The target is the PCI domain-containing protein from Candidatus Lokiarchaeota archaeon.

Target sequence (possibly one domain of the protein): MNPQEFVQLLNEARELMIQEKYTEAIIILENLKDLDKSNEYDYNYDLIHQLYQLDSNCKSAYHQQRILEIIKNISINKSSISLDELDKLLRDMDNLNISEDILRREVELLILRNLLDCKIEGDQLIFS

Starting antibody, heavy chain variable domain (HC) and light chain variable domain (LC), each numbered straight along its own chain: VH: QVQLQQPGTDLVKPGASVKLSCKASGYTFTDDNMHWVKQRPGQGLEWIGNINPASGKINQNEKFKNKATLTVDKSSSTAYMHLSSLTSEDSAVYYCAITGYDLDYWGQGTTLTVSS VL: DIVMTQSQKFMSTSVGDRVSVTCKASQNVPKYLAWYQQKPGQSPKALIYSASTRASGVPDRFTGSGSGTDFTLTISDVQSEDLTEYFCEQTYSLPLTFGGGTKLEIK

Folding the sequences together gives this model.
Amino acid sequence: MNPQEFVQLLNEARELMIQEKYTEAIIILENLKDLDKSNEYDYNYDLIHQLYQLDSNCKSAYHQQRILEIIKNISINKSSISLDELDKLLRDMDNLNISEDILRREVELLILRNLLDCKIEGDQLIFS
Amino acid sequence: QVQLQQPGTDLVKPGASVKLSCKASGYTFTDDNMHWVKQRPGQGLEWIGNINPASGKINQNEKFKNKATLTVDKSSSTAYMHLSSLTSEDSAVYYCAITGYDLDYWGQGTTLTVSS
Amino acid sequence: DIVMTQSQKFMSTSVGDRVSVTCKASQNVPKYLAWYQQKPGQSPKALIYSASTRASGVPDRFTGSGSGTDFTLTISDVQSEDLTEYFCEQTYSLPLTFGGGTKLEIK
Repeated sequence: MNPQEFVQLLNEARELMIQEKYTEAIIILENLKDLDKSNEYDYNYDLIHQLYQLDSNCKSAYHQQRILEIIKNISINKSSISLDELDKLLRDMDNLNISEDILRREVELLILRNLLDCKIEGDQLIFS
Repeated sequence: QVQLQQPGTDLVKPGASVKLSCKASGYTFTDDNMHWVKQRPGQGLEWIGNINPASGKINQNEKFKNKATLTVDKSSSTAYMHLSSLTSEDSAVYYCAITGYDLDYWGQGTTLTVSS
Repeated sequence: DIVMTQSQKFMSTSVGDRVSVTCKASQNVPKYLAWYQQKPGQSPKALIYSASTRASGVPDRFTGSGSGTDFTLTISDVQSEDLTEYFCEQTYSLPLTFGGGTKLEIK
């Protein structure tokens, strides 16, 4: 793939992220990472840096979106849930495997930004 | 071991009220929403509502808003459902439950009979 | 309200068969779907939650599948104790709602 086509796909992924279509953006970004790893073309360092930065940002945004949806639906049935149980639901519902430290940090950030109405006490999320 | 203890039967007259109890043990009462479910023969299951024992927040099926009132007593770990203006259509088995995802505990059910 | 429809009230099967119980939601409920078993005179028992996750202690012959609006509980190698009633429940939005039930009977 020539560099112009690579840049075009990278910009398409950026537009999908603006539209909050993270799974579609991830498909493009994973294909571009595979091309980089194949060594079939020597892409510019700055371009590869942008790819991996965008990939990281897209995955984080996707994880936050899925955490918010799952917690909003859990709170219908339950008054609390452990971080281990939340991690299990992310794996079962969305095939997401994120470390407990990253999960706790994402939940704490969502609470701080008032996007999530709950408290953390030890390993428990307590819904309001 | 988690237990939700309900009286087995209650017999009442039309027009009366009744307060059904659900005594919880074997877990921290304030950690889980208490659900109430109605089952008439051949009618399947109807969700009445739930209550958060810590906050007192109630979510209720609009169908039951003038029929059922949900409360808790934290000191005795007991949930209550008050049913008013009873008719024969209120004759059913009433379950309390803590359910959802990792939880599946139901009381034995109280069979309420409304009869002249 | 989200209406949960189990179109088959009764299904005939034989011990050792494979049977599929279906449930259709009137609106999208992603994977927020549970399956319950209820034997006569007993309270319901969860079999599946999150559409496809087997509850603890439930035999592997019970599997759940589907997402969105169309869901299936499949029982492989049906046993005599499986000849009872099954309900789906959506846990996506209030009020929580159940399907009308499907009773498995001997053929």

Every structure and every binding outcome described here is computed from predicted models; nothing has been measured.

### Candidate 1: HC Y101->I and LC S50->Y

By prediction, HC Y101->I together with LC S50->Y appears to be neutral for binding, so the working design stays as it is. HC Y101, in CDR-H3, rests against the target's I74 and L89, and the isoleucine keeps both contacts. LC S50, in CDR-L2, has only faint contact with the target's L89 and M93, while the tyrosine packs against both. A likely reason for the small effect at HC 101 is that isoleucine is also hydrophobic and still suits a greasy patch. The fuller contact from LC Y50 brings no visible gain.

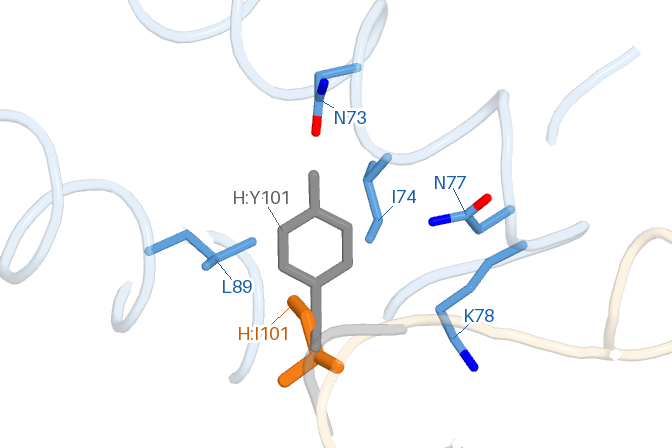
HC Y101->I, with the old side chain in gray, the new one in orange and the target's N73, I74, N77, K78 and L89 in blue. These views use one predicted model apiece and draw its polar contacts as dashes; a bond that most other predictions lack is treated as absent in the text.

### Candidate 2: HC L103->S, LC Y32->F and LC T91->Q

It is HC L103->S, LC Y32->F and LC T91->Q that are being evaluated, and the resulting binder is predicted to be looser than the working design, which is kept. HC L103, in CDR-H3, lightly touches the target's K78, and the serine holds no lasting contact. In CDR-L1, LC Y32 packs against the target's N73 and M93; phenylalanine keeps both and adds E69. In CDR-L3, LC T91 grazes N73, I76 and N77, and glutamine loses the last of these. These are small changes, and they don't clearly explain the drop or say which swap causes it.

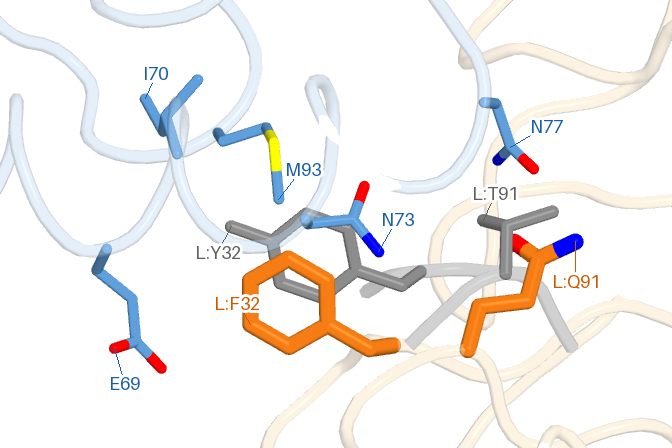
LC Y32->F and LC T91->Q beside the target's E69, I70, N73, N77 and M93.

### Candidate 3: HC D32->L, HC H35->Y and LC Y32->K

What is modeled in this case is HC D32->L, HC H35->Y and LC Y32->K, and the trio appears to impair predicted binding severely. The working design is unchanged. In it, HC D32 forms a salt bridge with the target's K78, HC H35 packs on N77, and LC Y32 packs on N73 and M93. The model can't place the new complex reliably, so there are no new contacts to compare. One plausible contributor is LC K32, which puts a charged chain where an aromatic ring had been resting on M93. The three effects can't be separated.

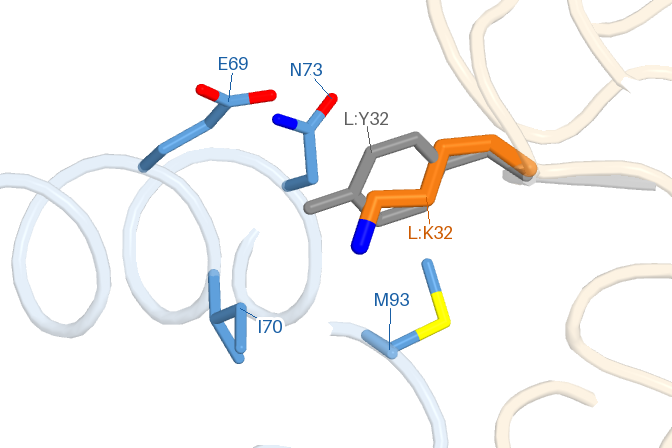
LC Y32->K laid onto the earlier design's pose, with the target's E69, I70, N73 and M93.

### Candidate 4: HC N33->F, HC D102->N and LC Y32->F

When you put HC N33->F, HC D102->N and LC Y32->F into the binder, predicted affinity for the target holds, and the working design carries on unedited. HC N33, in CDR-H1, packs on the target's N77 and K78; phenylalanine keeps those, reaches I76 and pairs backbone to backbone with N77. HC D102 sits near the target's E85, negative beside negative, and asparagine removes that clash of charge. LC F32 still packs on N73 and M93. Elsewhere, LC L96 lets go of I76. Perhaps the gains and that loss offset each other.

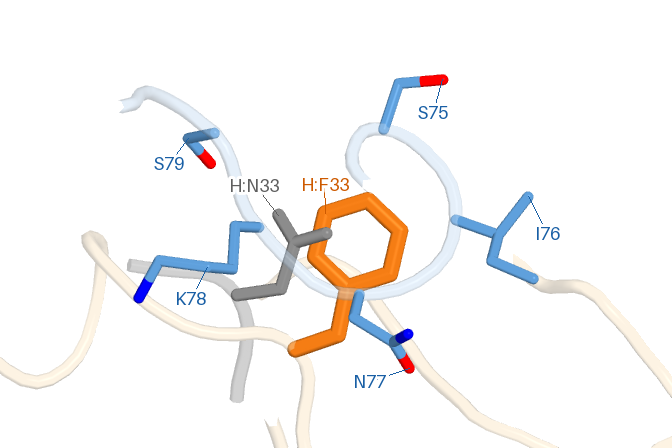
HC N33->F beside the target's S75, I76, N77, K78 and S79.

### Candidate 5: HC N33->T and LC Y32->R

For the variant carrying HC N33->T and LC Y32->R, predicted target affinity is lower than that of the working design, which remains in place. The positions are familiar: HC N33 lies against the target's N77 and K78, and LC Y32 against N73 and M93. No trustworthy placement emerges for the edited binder, so its contacts can't be read. The arginine may be part of the trouble, since it swaps an aromatic ring for a positive charge next to the hydrophobic M93. What the threonine does remains open.

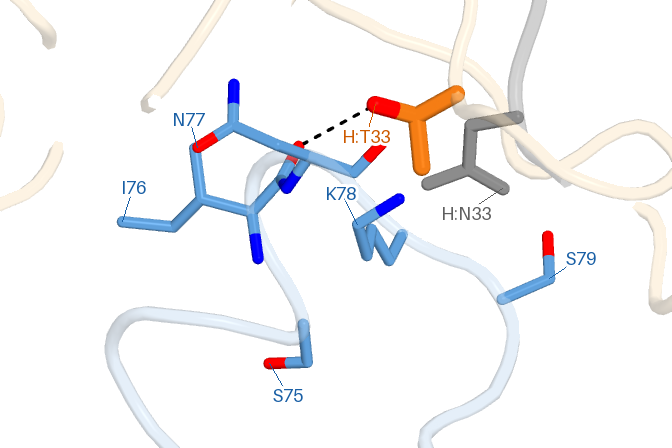
HC N33->T beside the target's S75, I76, N77, K78 and S79.

### Candidate 6: HC D31->Y and HC N50->M

By prediction, HC D31->Y with HC N50->M appears to compromise binding badly, and neither swap is carried forward. HC D31, in CDR-H1, uses its backbone to hydrogen-bond the target's S80. HC N50, in CDR-H2, uses its side chain to hydrogen-bond the backbone of I76. The edited complex has no dependable model. A reasonable inference is that methionine hurts, because its side chain can't replace asparagine's hydrogen bond. The share owed to HC Y31 is unknown.

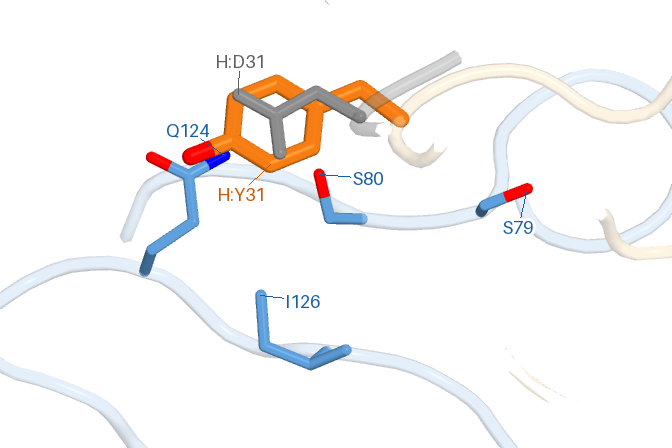
HC D31->Y beside the target's S79, S80, Q124 and I126.

### Candidate 7: HC G100->P, LC Y92->E and LC S93->Y

It is HC G100->P, LC Y92->E and LC S93->Y that are being evaluated, and the result is predicted to be a looser binder than the working design, which stands. HC G100, in CDR-H3, makes slight contact with the target's N77 and K78. LC Y92, in CDR-L3, brushes E69, N73 and I76, while its neighbor LC S93 has no stable contact. The new pose is too uncertain to interpret. The glutamate is a plausible culprit, because it brings a negative charge close to the target's negative E69, but the other two swaps could matter as well.

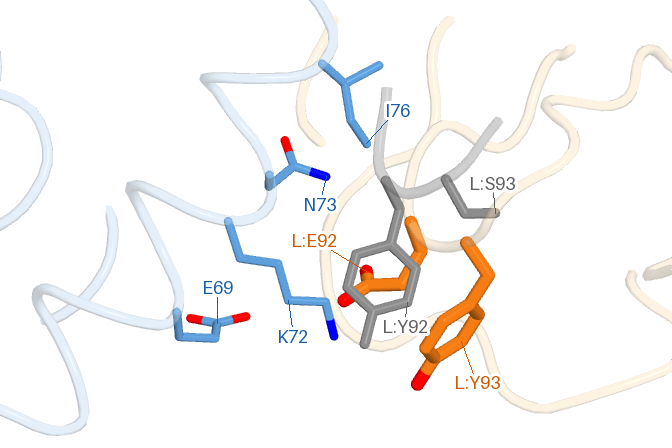
LC Y92->E and LC S93->Y beside the target's E69, K72, N73 and I76.

### Candidate 8: LC T91->S

What is modeled in this case is LC T91->S alone, and it appears to leave predicted binding unaffected, so the working design does not change. The threonine in CDR-L3 lightly meets the target's N73, I76 and N77, and the serine meets the same three. That fits the chemistry: both side chains are small and carry a hydroxyl, and the swap removes only a methyl group.

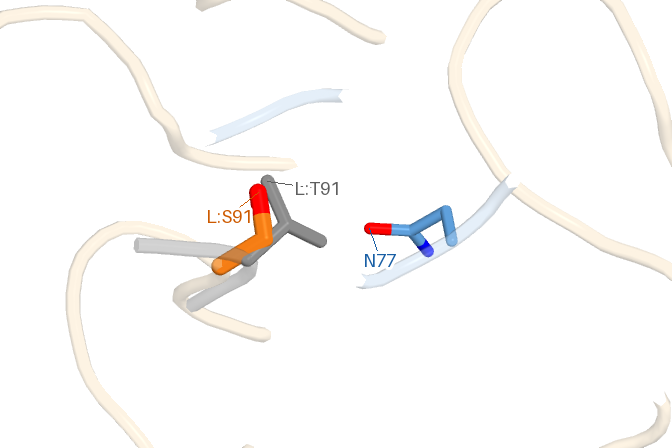
LC T91->S beside the target's N77.

### Candidate 9: HC Y101->R, LC Y32->L and LC L96->P

When you put HC Y101->R, LC Y32->L and LC L96->P into the binder, predicted affinity for the target falls a long way. The working design is retained. All three positions touch the target in it: HC Y101 on I74 and L89, LC Y32 on N73 and M93, and LC L96, in CDR-L3, on I76. The model gives no reliable pose for the edited version. Arginine at HC 101 probably fits poorly, since it sets a charge against hydrophobic I74 and L89, though the blame can't be divided among the three.

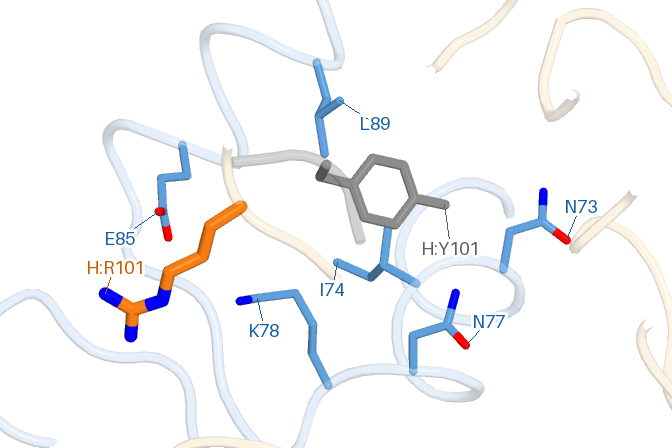
HC Y101->R beside the target's N73, I74, N77, K78, E85 and L89.

### Candidate 10: HC T99->R and HC G100->Y

For the variant carrying HC T99->R and HC G100->Y, predicted target affinity is higher than before, and this becomes the working design. Both swaps are in CDR-H3. HC G100 barely met the target's N77 and K78; the tyrosine packs on I74, N77 and K78 and hydrogen-bonds E85. HC R99 bonds N77 through its backbone. HC H35 also gains hydrogen bonds to N77 and the backbone of I76, while HC Y101 loses I74 and LC K31 loses M93. The likely benefit is the large aromatic side chain where glycine had none, but the pair was tried only together.

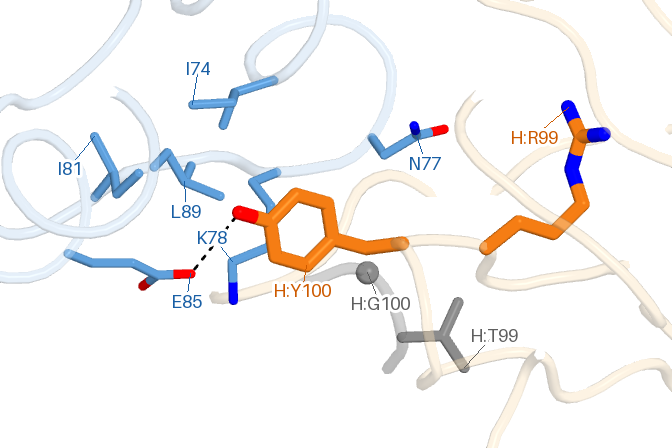
HC G100->Y and HC T99->R beside the target's I74, N77, K78, I81, E85 and L89.

### Candidate 11: LC Y32->R

By prediction, LC Y32->R on its own appears to compromise binding, so the working design keeps its tyrosine. That tyrosine packs on the target's N73 and M93. The arginine hydrogen-bonds N73 and still packs on it, but contact with M93 is gone. New backbone hydrogen bonds from HC D32 and HC N33 to S79 don't make up the difference. With no other swap present, the cost belongs to this position, and the probable reason is that a charged side chain suits M93 less well than an aromatic ring.

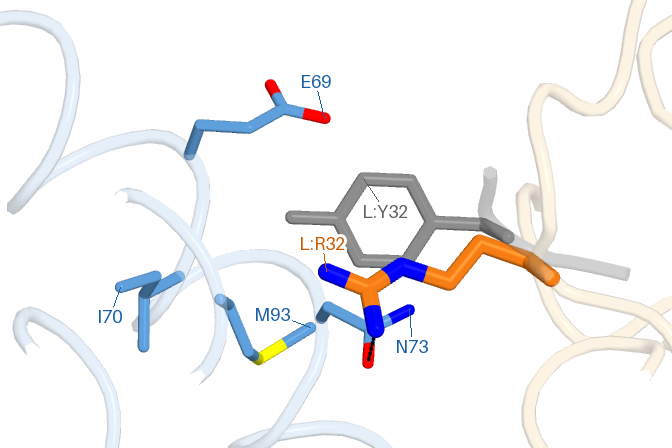
LC Y32->R beside the target's E69, I70, N73 and M93.

### Candidate 12: HC N33->V

It is HC N33->V that is being evaluated, and the resulting binder is predicted to be tighter than the working design, so it takes over that role. Valine keeps the packing on the target's I76, N77 and K78 and the backbone pairing with N77. It gives up the asparagine's hydrogen bonds to S79 and to the backbone of S75 and I76. HC R99's bond to N77 and HC Y100's bond to E85 disappear too. The contact list alone would not foretell a gain; perhaps a hydrophobic side chain simply suits the spot beside I76 better.

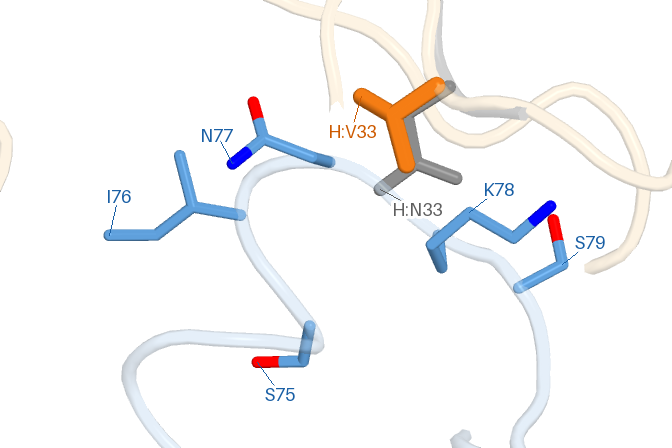
HC N33->V beside the target's S75, I76, N77, K78 and S79.

### Candidate 13: HC H35->V, HC N52->S and HC R99->S

What is modeled in this case is HC H35->V, HC N52->S and HC R99->S, and together they appear to impair predicted binding drastically. The working design is left alone. There, HC H35 hydrogen-bonds N77 and the backbone of I76 and packs on I76. HC N52, in CDR-H2, bonds and packs on S79, and HC R99 only skims N77. The edited complex can't be modelled with confidence. Valine's nonpolar side chain can't supply the histidine's hydrogen bonds, which may account for part of the loss.

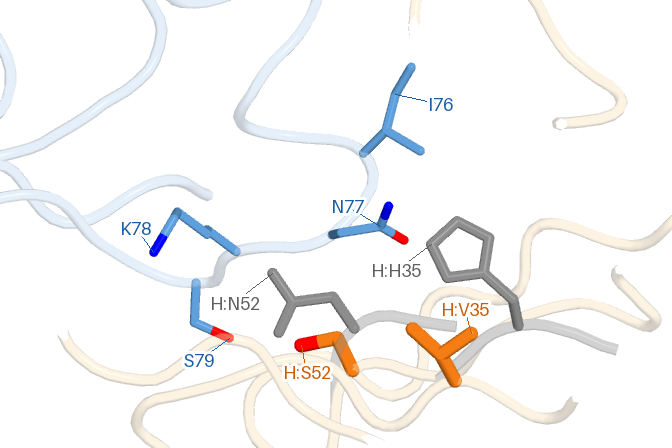
HC H35->V and HC N52->S beside the target's I76, N77, K78 and S79.

### Candidate 14: HC D32->Y, LC P30->H and LC Y92->R

When you put HC D32->Y, LC P30->H and LC Y92->R into the binder, predicted affinity for the target rises, and this version becomes the working design. HC Y32 still packs on the target's K78, without the aspartate's salt bridge. LC H30, in CDR-L1, loses a faint contact with E69. LC Y92 packed on E69, and the arginine forms a salt bridge with it. Opposite charges meeting at E69 are the likeliest help, though no single swap was isolated.

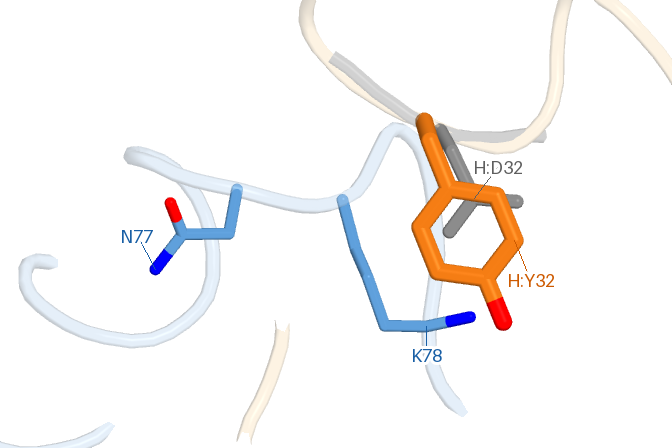
HC D32->Y beside the target's N77 and K78.

### The best design and what this target wants

Candidate 14 is the overall best, predicted to bind far better than the starting antibody, with moderate confidence in its modelled interface.

Final design, HC and LC: VH: QVQLQQPGTDLVKPGASVKLSCKASGYTFTDYVMHWVKQRPGQGLEWIGNINPASGKINQNEKFKNKATLTVDKSSSTAYMHLSSLTSEDSAVYYCAIRYYDLDYWGQGTTLTVSS VL: DIVMTQSQKFMSTSVGDRVSVTCKASQNVHKYLAWYQQKPGQSPKALIYSASTRASGVPDRFTGSGSGTDFTLTISDVQSEDLTEYFCEQTRSLPLTFGGGTKLEIK

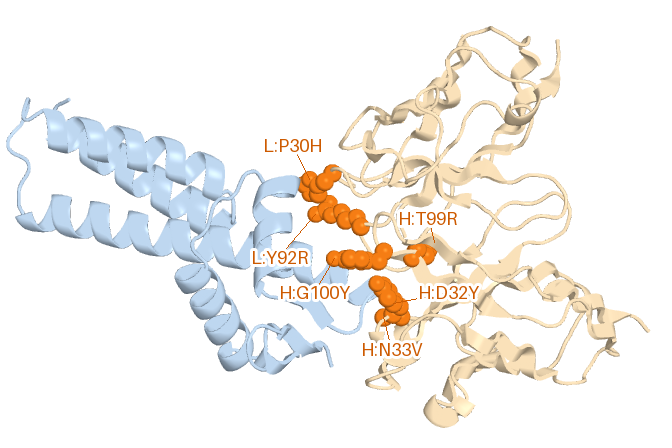
The whole final complex, target in pale blue and binder in pale orange, with the side chains that differ from the start as orange spheres.

The predictions favor a binder centered on the target's helix around N73, I74, I76 and N77, continuing to K78 and S79.

At HC 33, a hydrophobic side chain looks best: valine helped on its own, and phenylalanine was tolerated in company. HC 35 and HC 50 seem to want their original histidine and asparagine, which hydrogen-bond the target; every version replacing either fell sharply, always alongside other swaps. HC 100 favors tyrosine, though it arrived with HC R99. HC 101 accepts tyrosine or isoleucine, and a charge there is best avoided.

On the light chain, position 32 calls for an aromatic ring against N73 and M93. Arginine failed there even alone, and lysine and leucine appeared only in losing combinations. Position 92, facing E69, favors a positive charge over a negative one, with the doubt that both were tested in groups. Leucines at 94 and 96 cover I76 and are worth keeping, while position 91 tolerates a small hydroxyl side chain.